Designing a helical minibinder for a PepSY-like domain

The chemical problem at this site was to cover nonpolar side chains while accommodating the exposed backbone and the charges of both signs that lay among them. Burying a greasy surface is generally favorable, but a polar group stripped of water needs a new partner. The target was a beta-lactamase-inhibitor-like PepSY-like domain-containing protein from Bacteroidota, and the binder had 74 residues. All structures and outcomes here were computed by a model, and none was tested experimentally.

Target sequence: MKILLLFFITIMSAFTGKAQLKTTPVCPPFSVDILDGNVNKIYAKSTWGEITKQFPCYTQLVEKDSASVCAGVFYPDKGIYFYTDRDYIEIHDNFKGKMVPHLLGVNRNSLFATLGYPKIKDVTWDAFQTEYGTLILYYDKAGKINKIQISSKSTDTIKLCGQ

Starting binder: QNEFIEEILEEFKELAKKFKSSKEAKKWWKKNRKEIRKRIRENLPDLSEKEIENMMAFLYLQLRLFFVRQQEEQ

Predicted structure:
Amino acid sequence: MKILLLFFITIMSAFTGKAQLKTTPVCPPFSVDILDGNVNKIYAKSTWGEITKQFPCYTQLVEKDSASVCAGVFYPDKGIYFYTDRDYIEIHDNFKGKMVPHLLGVNRNSLFATLGYPKIKDVTWDAFQTEYGTLILYYDKAGKINKIQISSKSTDTIKLCGQ
Amino acid sequence: QNEFIEEILEEFKELAKKFKSSKEAKKWWKKNRKEIRKRIRENLPDLSEKEIENMMAFLYLQLRLFFVRQQEEQ
């Protein structure tokens, strides 16, 4: 036991000599604020620099010069996507952090979940005009919220990536 | 069960017509959120504290959406 611990410490020291130069960036917990339209006070209009400073653990960056792909800073493993060129934040159902109110997995017709009549109602999504711009809720085949978009653009001016 | 929530939502629809700004809605909520929480506990006693807090946030979102909707209707 003690000999194994000593060998483990020695081995770990040898491995860390180079690994200490390559650290995985650490992000604070992501907290989605649906009420005021932000993630840890990062808003839909936020710049790439502001986002990456707050959340250095991004795993995908798409620059504006890609004419066929919308620019953004993406955290697929967290389910958070900042589309910086389109002024919206997209949250997927693999997001496990704090959300206020918690909307992921809520049924469209649930007991507690009427948001009133949406500005735009579709078969699989609803768009609501908010004080900050737009809230869009997407529903899976069971009618449960599985994707959310928050934007500083109005329901009339928002342009979604891939549309 | 839905009757209690429907009652609050009808109250919020009428209340939202009286707000002149989103700041007034936020002030109203700050002053009244303890009373709303009390009403939820009394009318839905089976809810956990986590469920109550989520319902509180959801009702607040709905109040603010009613205000925006009212502004659009002029």

The starting binder met the target mainly through its third helix. Binder F58, L61 and L65 covered a nonpolar stretch including target L35, P101, L115 and F128, while binder R64 and E72 formed salt bridges. Each candidate was made from the best design so far and compared with it. Changes always refer to binder residues.

A57D, in the third helix, had a negative predicted effect. Alanine had rested against target P101. Aspartate reached both V100 and P101, while binder L61 lost touch with target I34. Neither neighbor offers a carboxylate a charged partner, which probably made it costly to place there. The change was dropped.

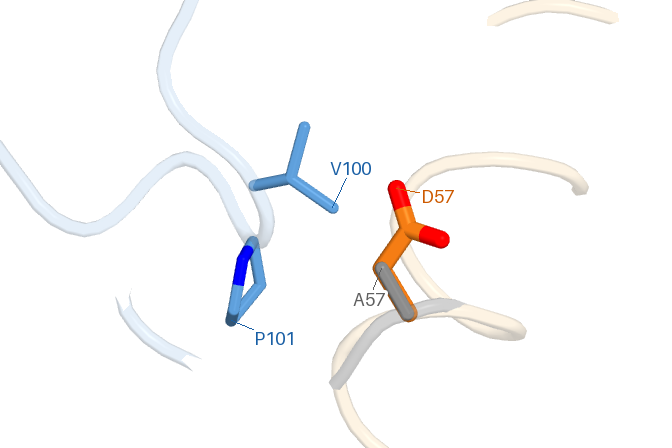
A57D beside target V100 and P101, with the old side chain in gray, the new one in orange and target residues in blue. The close-ups each come from a single predicted structure, whose polar contacts are dashed; only those that persist from model to model count as bonds in the text.

K26S, in the second helix, was predicted to be very damaging and was discarded. Lysine had only grazed target D36, and serine made no lasting contact. However, binder R64 also lost its salt bridge to D36, and binder S22 left target E131. The lysine may have supported the pairing with this acidic patch more than its faint contact suggested.

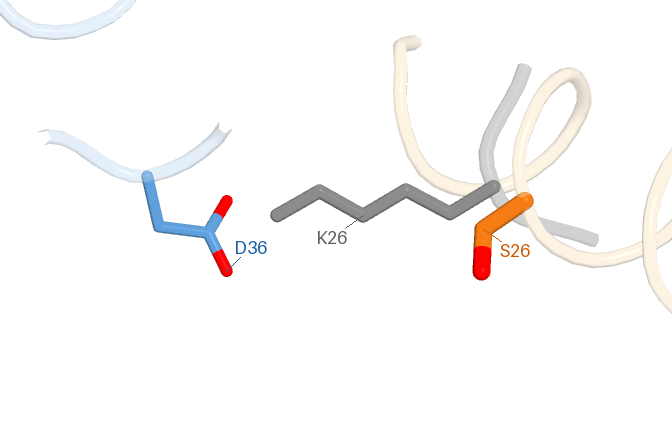
K26S near target D36.

For S22R, also in the second helix, the predicted effect was negative, so serine stayed. Arginine lay against target E131 as serine had, without forming a salt bridge, and binder R69 lost contact with target Y117. A nearby opposite charge was evidently no guarantee of a gain, though the contacts did not clearly explain the setback.

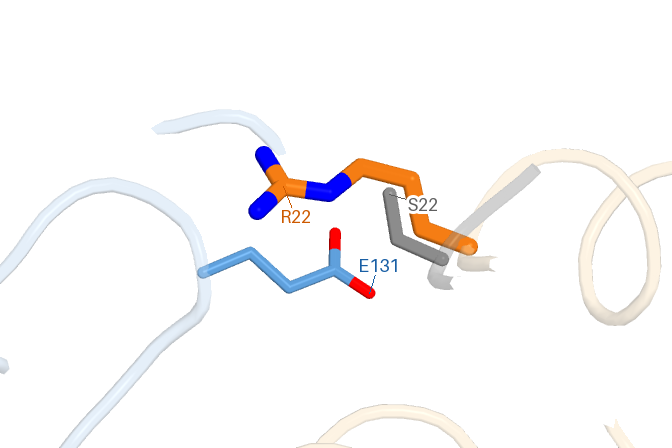
S22R next to target E131.

E72D, near the end of the third helix, was predicted to be tolerated. The shorter acid kept the salt bridge to target K119 but no longer reached Q129, suggesting that the latter contact mattered little. With no gain, the change was not adopted.

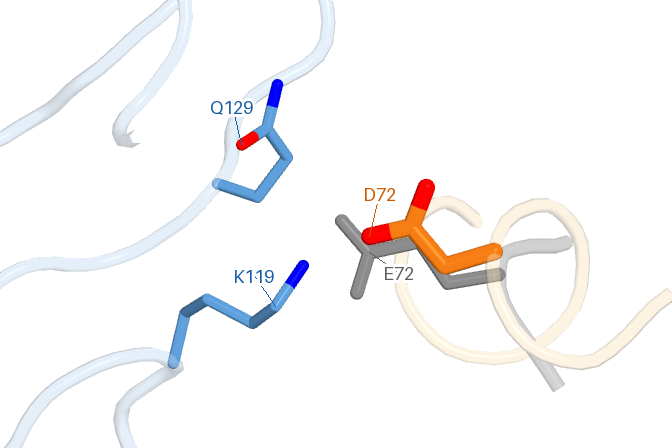
E72D with target K119 and Q129.

F67R had a neutral predicted effect and was set aside. This third-helix phenylalanine had only brushed target E131, whereas arginine formed a salt bridge with it. Binder F58 gained target L111, and binder L61 lost I34. The new ion pair may have done little more than repay the cost of taking its charges out of water.

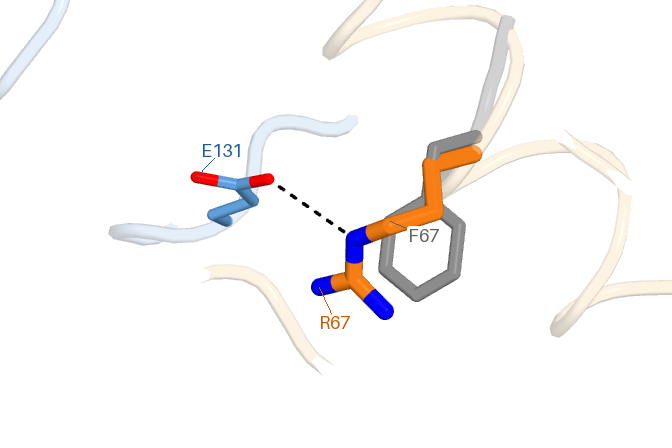
F67R beside target E131.

The predicted effect of N2S+F58Q+R64G was strongly negative, and the candidate was rejected. The binder shifted on the target. Glutamine 58 gave up the phenylalanine's contacts with target P101, L103, A113 and L115, instead touching V106, L111 and F112 and hydrogen bonding to S110 and the F112 backbone. Glycine 64 lost the arginine's bonds to target D36, E131 and the L35 backbone. Serine 2 lost a faint contact with target L111, and binder N54 left target H102. No single change could be blamed.

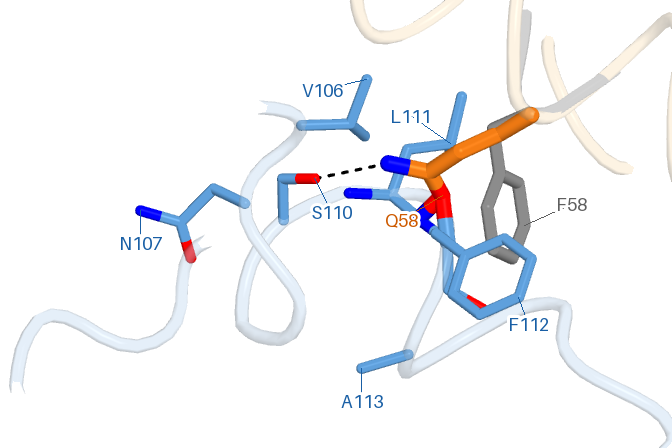
F58Q with target V106, N107, S110, L111, F112 and A113, the old binder laid onto the new pose.

R64H alone was predicted to be severely damaging, so arginine was retained. It had hydrogen bonded to the backbone of target L35 and formed salt bridges with D36 and E131. Histidine merely leaned on L35. Being shorter and mostly uncharged, it probably could not replace a guanidinium group that tied these polar partners together.

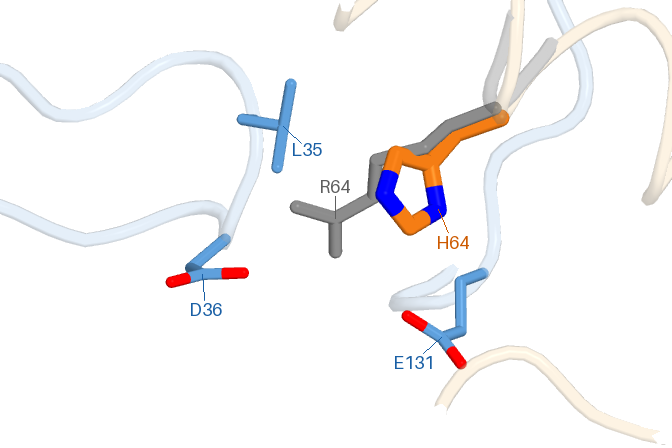
R64H among target L35, D36 and E131.

I5N, in the first helix, was predicted to be tolerated but was not kept. Isoleucine had touched target F112, and asparagine found no stable partner. Binder Q62 meanwhile traded its hydrogen bond to the target G116 backbone for contact with T114. The first helix's hold on F112 appeared dispensable.

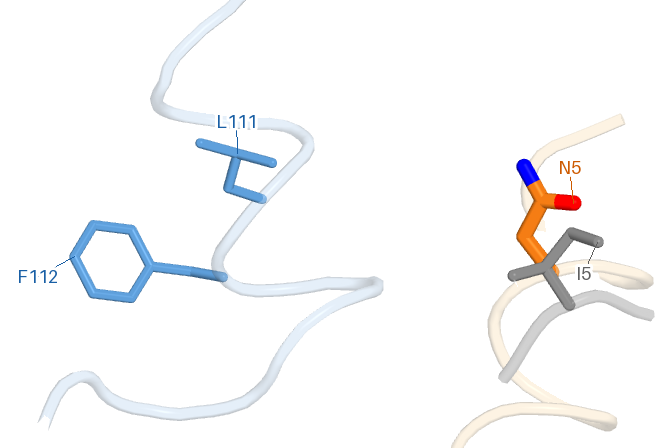
I5N near target L111 and F112.

R64T+V68T+R69M had a large negative predicted effect and went no further. Threonine 64 made none of the arginine's contacts. Threonine 68 stayed against target Q129 and T130 and added a hydrogen bond to the Q129 backbone, but lost E131. Methionine 69 only skimmed target Y117, where arginine had rested. Losing R64 was a plausible cause given the histidine result, although the other changes may have contributed.

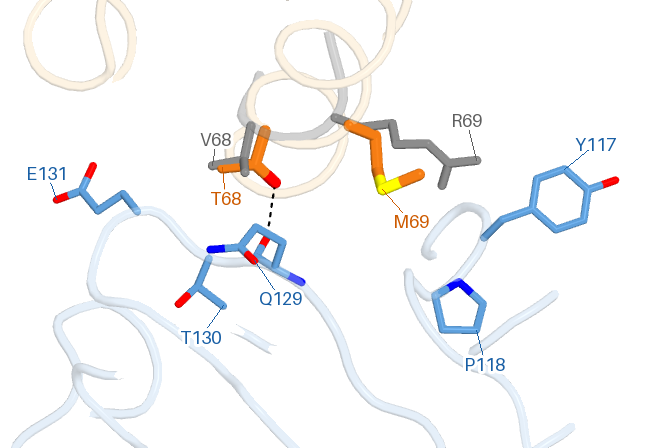
V68T and R69M with target Y117, P118, Q129, T130 and E131.

For E72W the predicted effect was neutral, and glutamate was kept. Tryptophan abandoned target K119 and Q129 and lay against L35, F128, T130, Y132 and L135, with the binder in a different pose. The large ring seemed to favor another docking arrangement, so this result said little about tryptophan's fit in the original one.

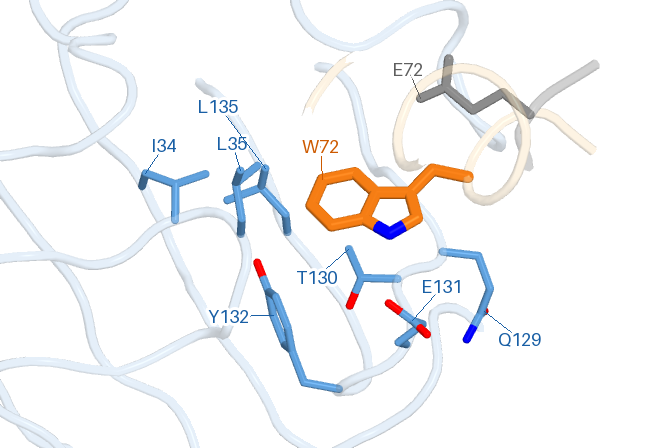
E72W with target I34, L35, Q129, T130, E131, Y132 and L135, the old binder laid onto the new pose.

L47M+A57Y+F67N was predicted to be highly damaging and was dropped. The model could not place this binder reliably, leaving no new contacts to interpret. Beforehand, loop residue L47 had made no consistent contact, A57 had touched target P101, and F67 had grazed target E131. Tyrosine may have crowded P101, but that change was not tested alone.

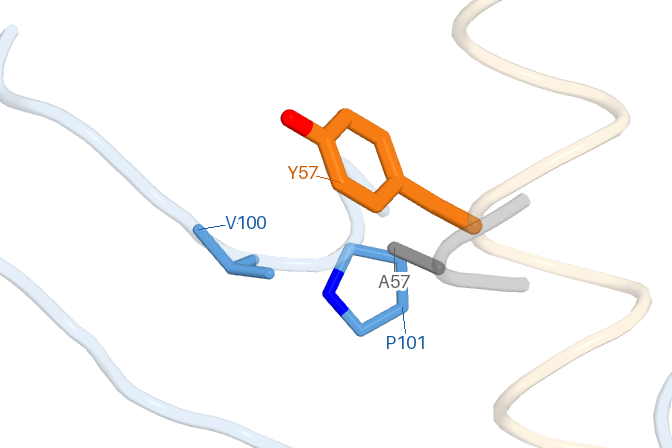
A57Y beside target V100 and P101.

L61E+Q62E+V68T, all in the third helix, had a strongly negative predicted effect and was also discarded. No dependable binding arrangement emerged. Binder L61 had covered target I34, L35, P101 and L115, Q62 had touched L115 and bonded to the G116 backbone, and V68 had lain along target Q129 to E131. Adjacent carboxylates would likely be hard to bury against nonpolar side chains, though individual effects remained unresolved.

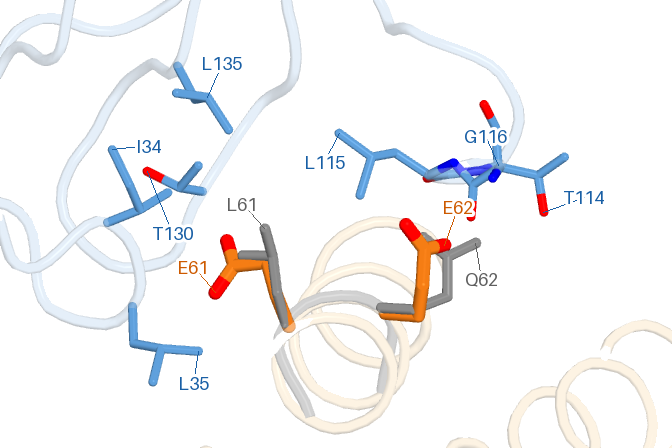
L61E and Q62E with target I34, L35, T114, L115, G116, T130 and L135, the variant laid onto the earlier design's pose.

F58I was predicted to be advantageous and became the best design so far. Isoleucine kept target P101 and F112 but gave up the ring's contacts with L103, A113 and L115, and binder L61 lost target I34. The gain thus came with a smaller footprint. A compact nonpolar side chain may have let the helix seat more comfortably, although the contacts alone did not show why.

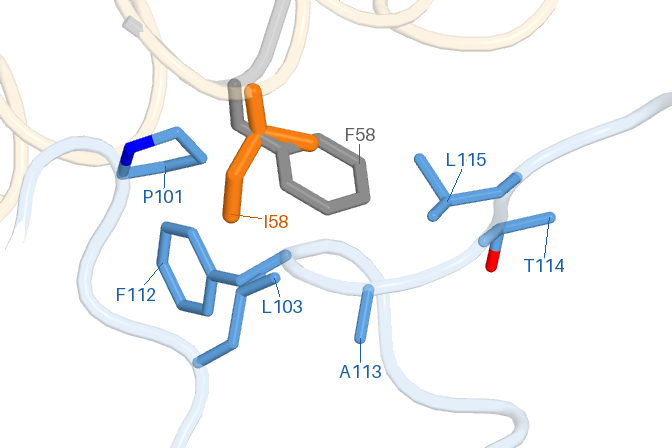
F58I among target P101, L103, F112, A113, T114 and L115.

The predicted effect of E51S+A57V+L61R was sharply negative, and it was not carried forward. The binder's position became uncertain. Binder E51 had had no regular partner, while A57 had touched target P101 and L61 had covered L35, P101 and L115. As in the candidate containing L61E, a charge at this nonpolar spot was a likely, but unisolated, cause.

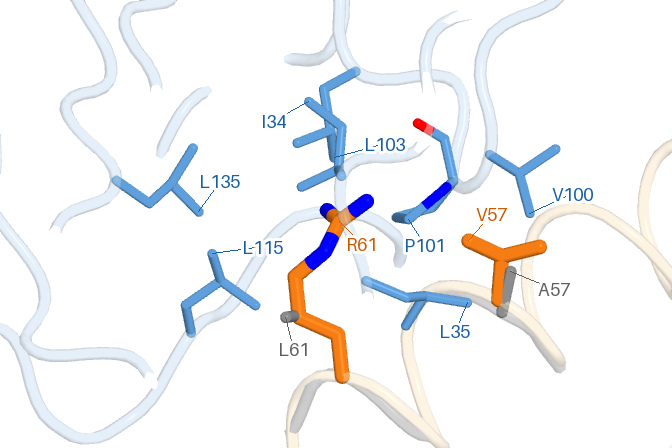
L61R and A57V with target I34, L35, V100, P101, L103, L115 and L135, the variant laid onto the earlier design's pose.

F4V was predicted to be tolerated and left the best design so far unchanged. Neither side chain at this first-helix position engaged the target consistently, which fitted the flat result. Binder S22 lost contact with target E131 at no apparent cost.

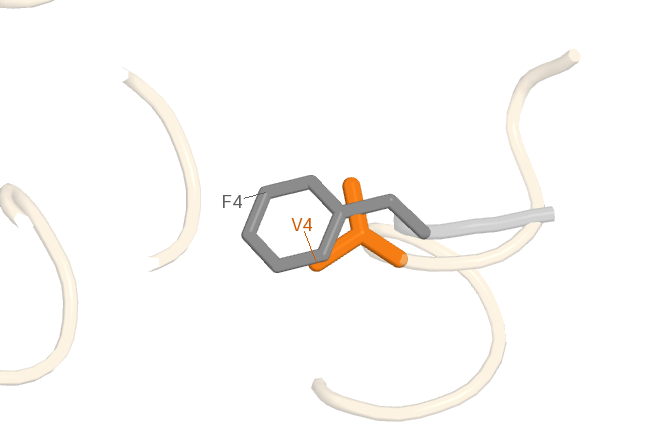
F4V, with no target residue close enough to be drawn.

I58V had a neutral predicted effect, so isoleucine remained. Valine touched target P101 and F112 just as isoleucine had. A small branched hydrocarbon was apparently enough here, and further trimming brought nothing.

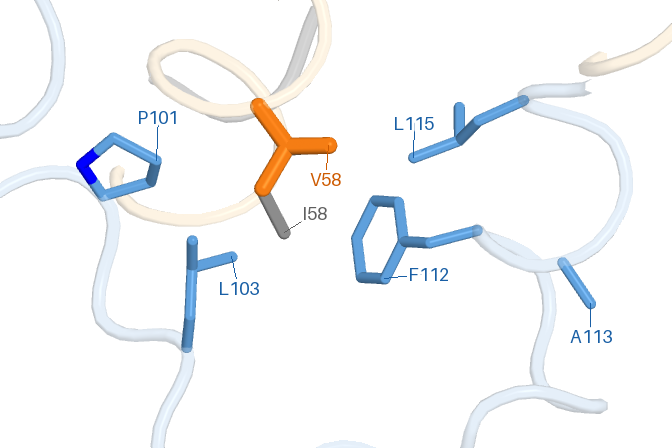
I58V with target P101, L103, F112, A113 and L115.

For S22I+Y60D+Q62T the predicted effect was positive, and all three changes joined F58I in the best design so far. Isoleucine 22 still met target E131, and aspartate 60 still met target L35. Threonine 62 kept the contact with target L115 and the hydrogen bond to the T114 backbone that glutamine had by then acquired, but lost the bond to G116. Binder K26 gained a salt bridge to target E131, while binder R64 gave up its own and settled against L35. This rearrangement may have helped, but no one change could be credited.

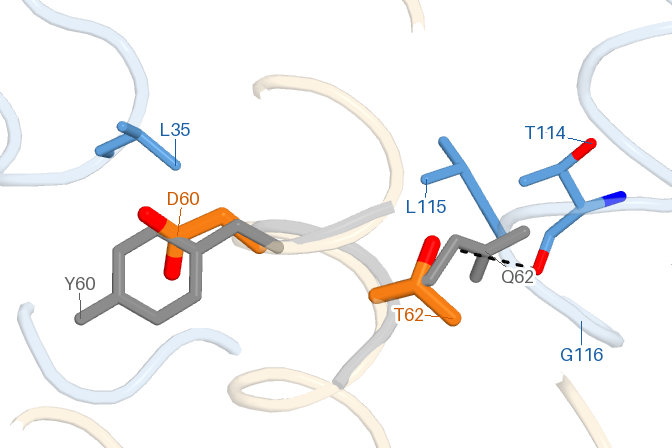
Q62T and Y60D with target L35, T114, L115 and G116.

Q1M, at the binder's N-terminus, was predicted to be tolerated and was not adopted. Methionine reached target A113, whereas glutamine had made no lasting contact. A touch from a probably mobile chain end seemed to add little.

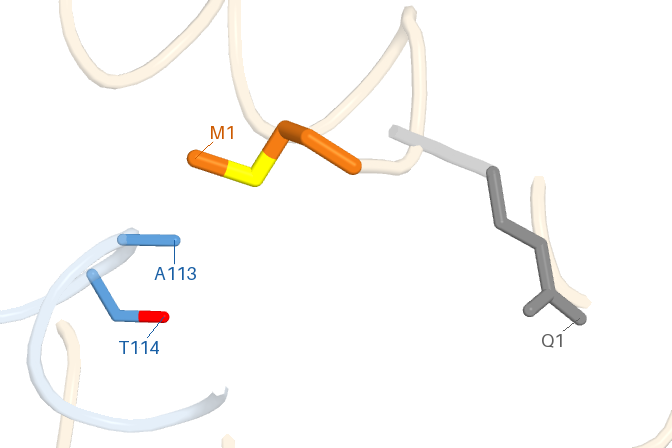
Q1M near target A113 and T114, the old binder laid onto the new pose.

K26L+R64D+L65N was predicted to be very damaging and was rejected. The model found no trustworthy placement for it. Binder K26 had paired with target D36 and E131, R64 with D36 and the L35 backbone, and L65 had covered target L115, F128 and T130. Removing both positive charges, putting an acid near D36 and making position 65 polar could each have hurt.

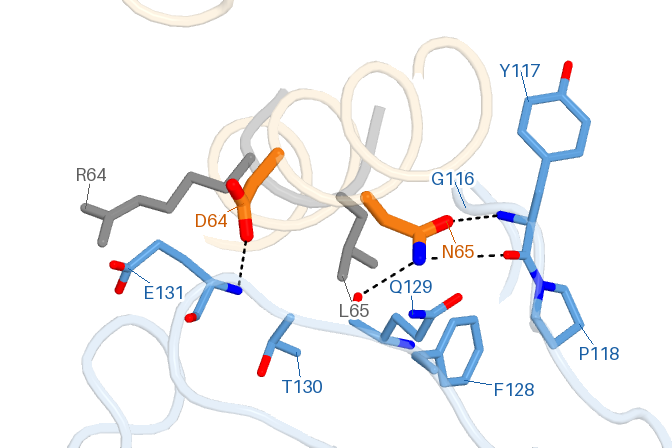
L65N and R64D with target G116, Y117, P118, F128, Q129, T130 and E131.

The best design overall carried S22I+F58I+Y60D+Q62T. Its predicted advantage over the start was large, and its interface was modelled with confidence.

Final binder: QNEFIEEILEEFKELAKKFKSIKEAKKWWKKNRKEIRKRIRENLPDLSEKEIENMMAILDLTLRLFFVRQQEEQ

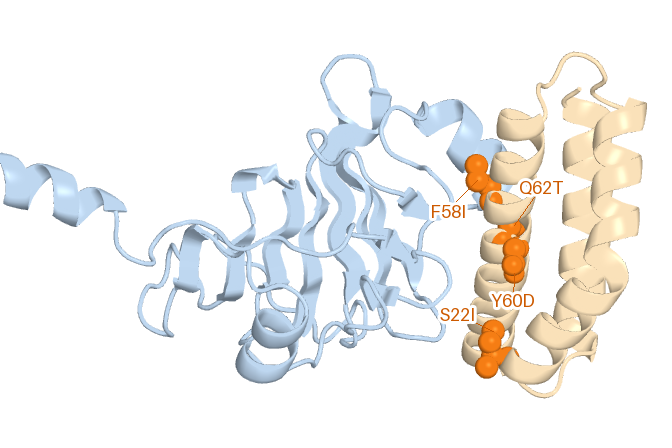
The final complex, with the target in pale blue, the binder in pale orange and side chains that differ from the start as orange spheres.

The predictions favored a third helix presenting compact nonpolar side chains to the target's hydrophobic stretch. Isoleucine or valine suited binder position 58, beside target P101, and isoleucine outdid phenylalanine. Leucines at binder 61 and 65 covered target L35, L115 and F128, though their replacements were tried only in combinations. Alanine was the best residue tried at binder 57. Binder N54, T62 and R69 supplied hydrogen bonds to the backbone of target H102, T114 and Y117, respectively.

The clearest predicted need was for long, positively charged side chains at binder 26 and 64, facing target D36 and E131, with R64 also bonding to the L35 backbone. Either acid served at binder 72 opposite target K119, and extra contacts from positions 1 or 67 brought no gain. The predictions argued against replacing K26 or R64, against arginine at binder 22, and against charges at binder 57 or, less certainly, 61.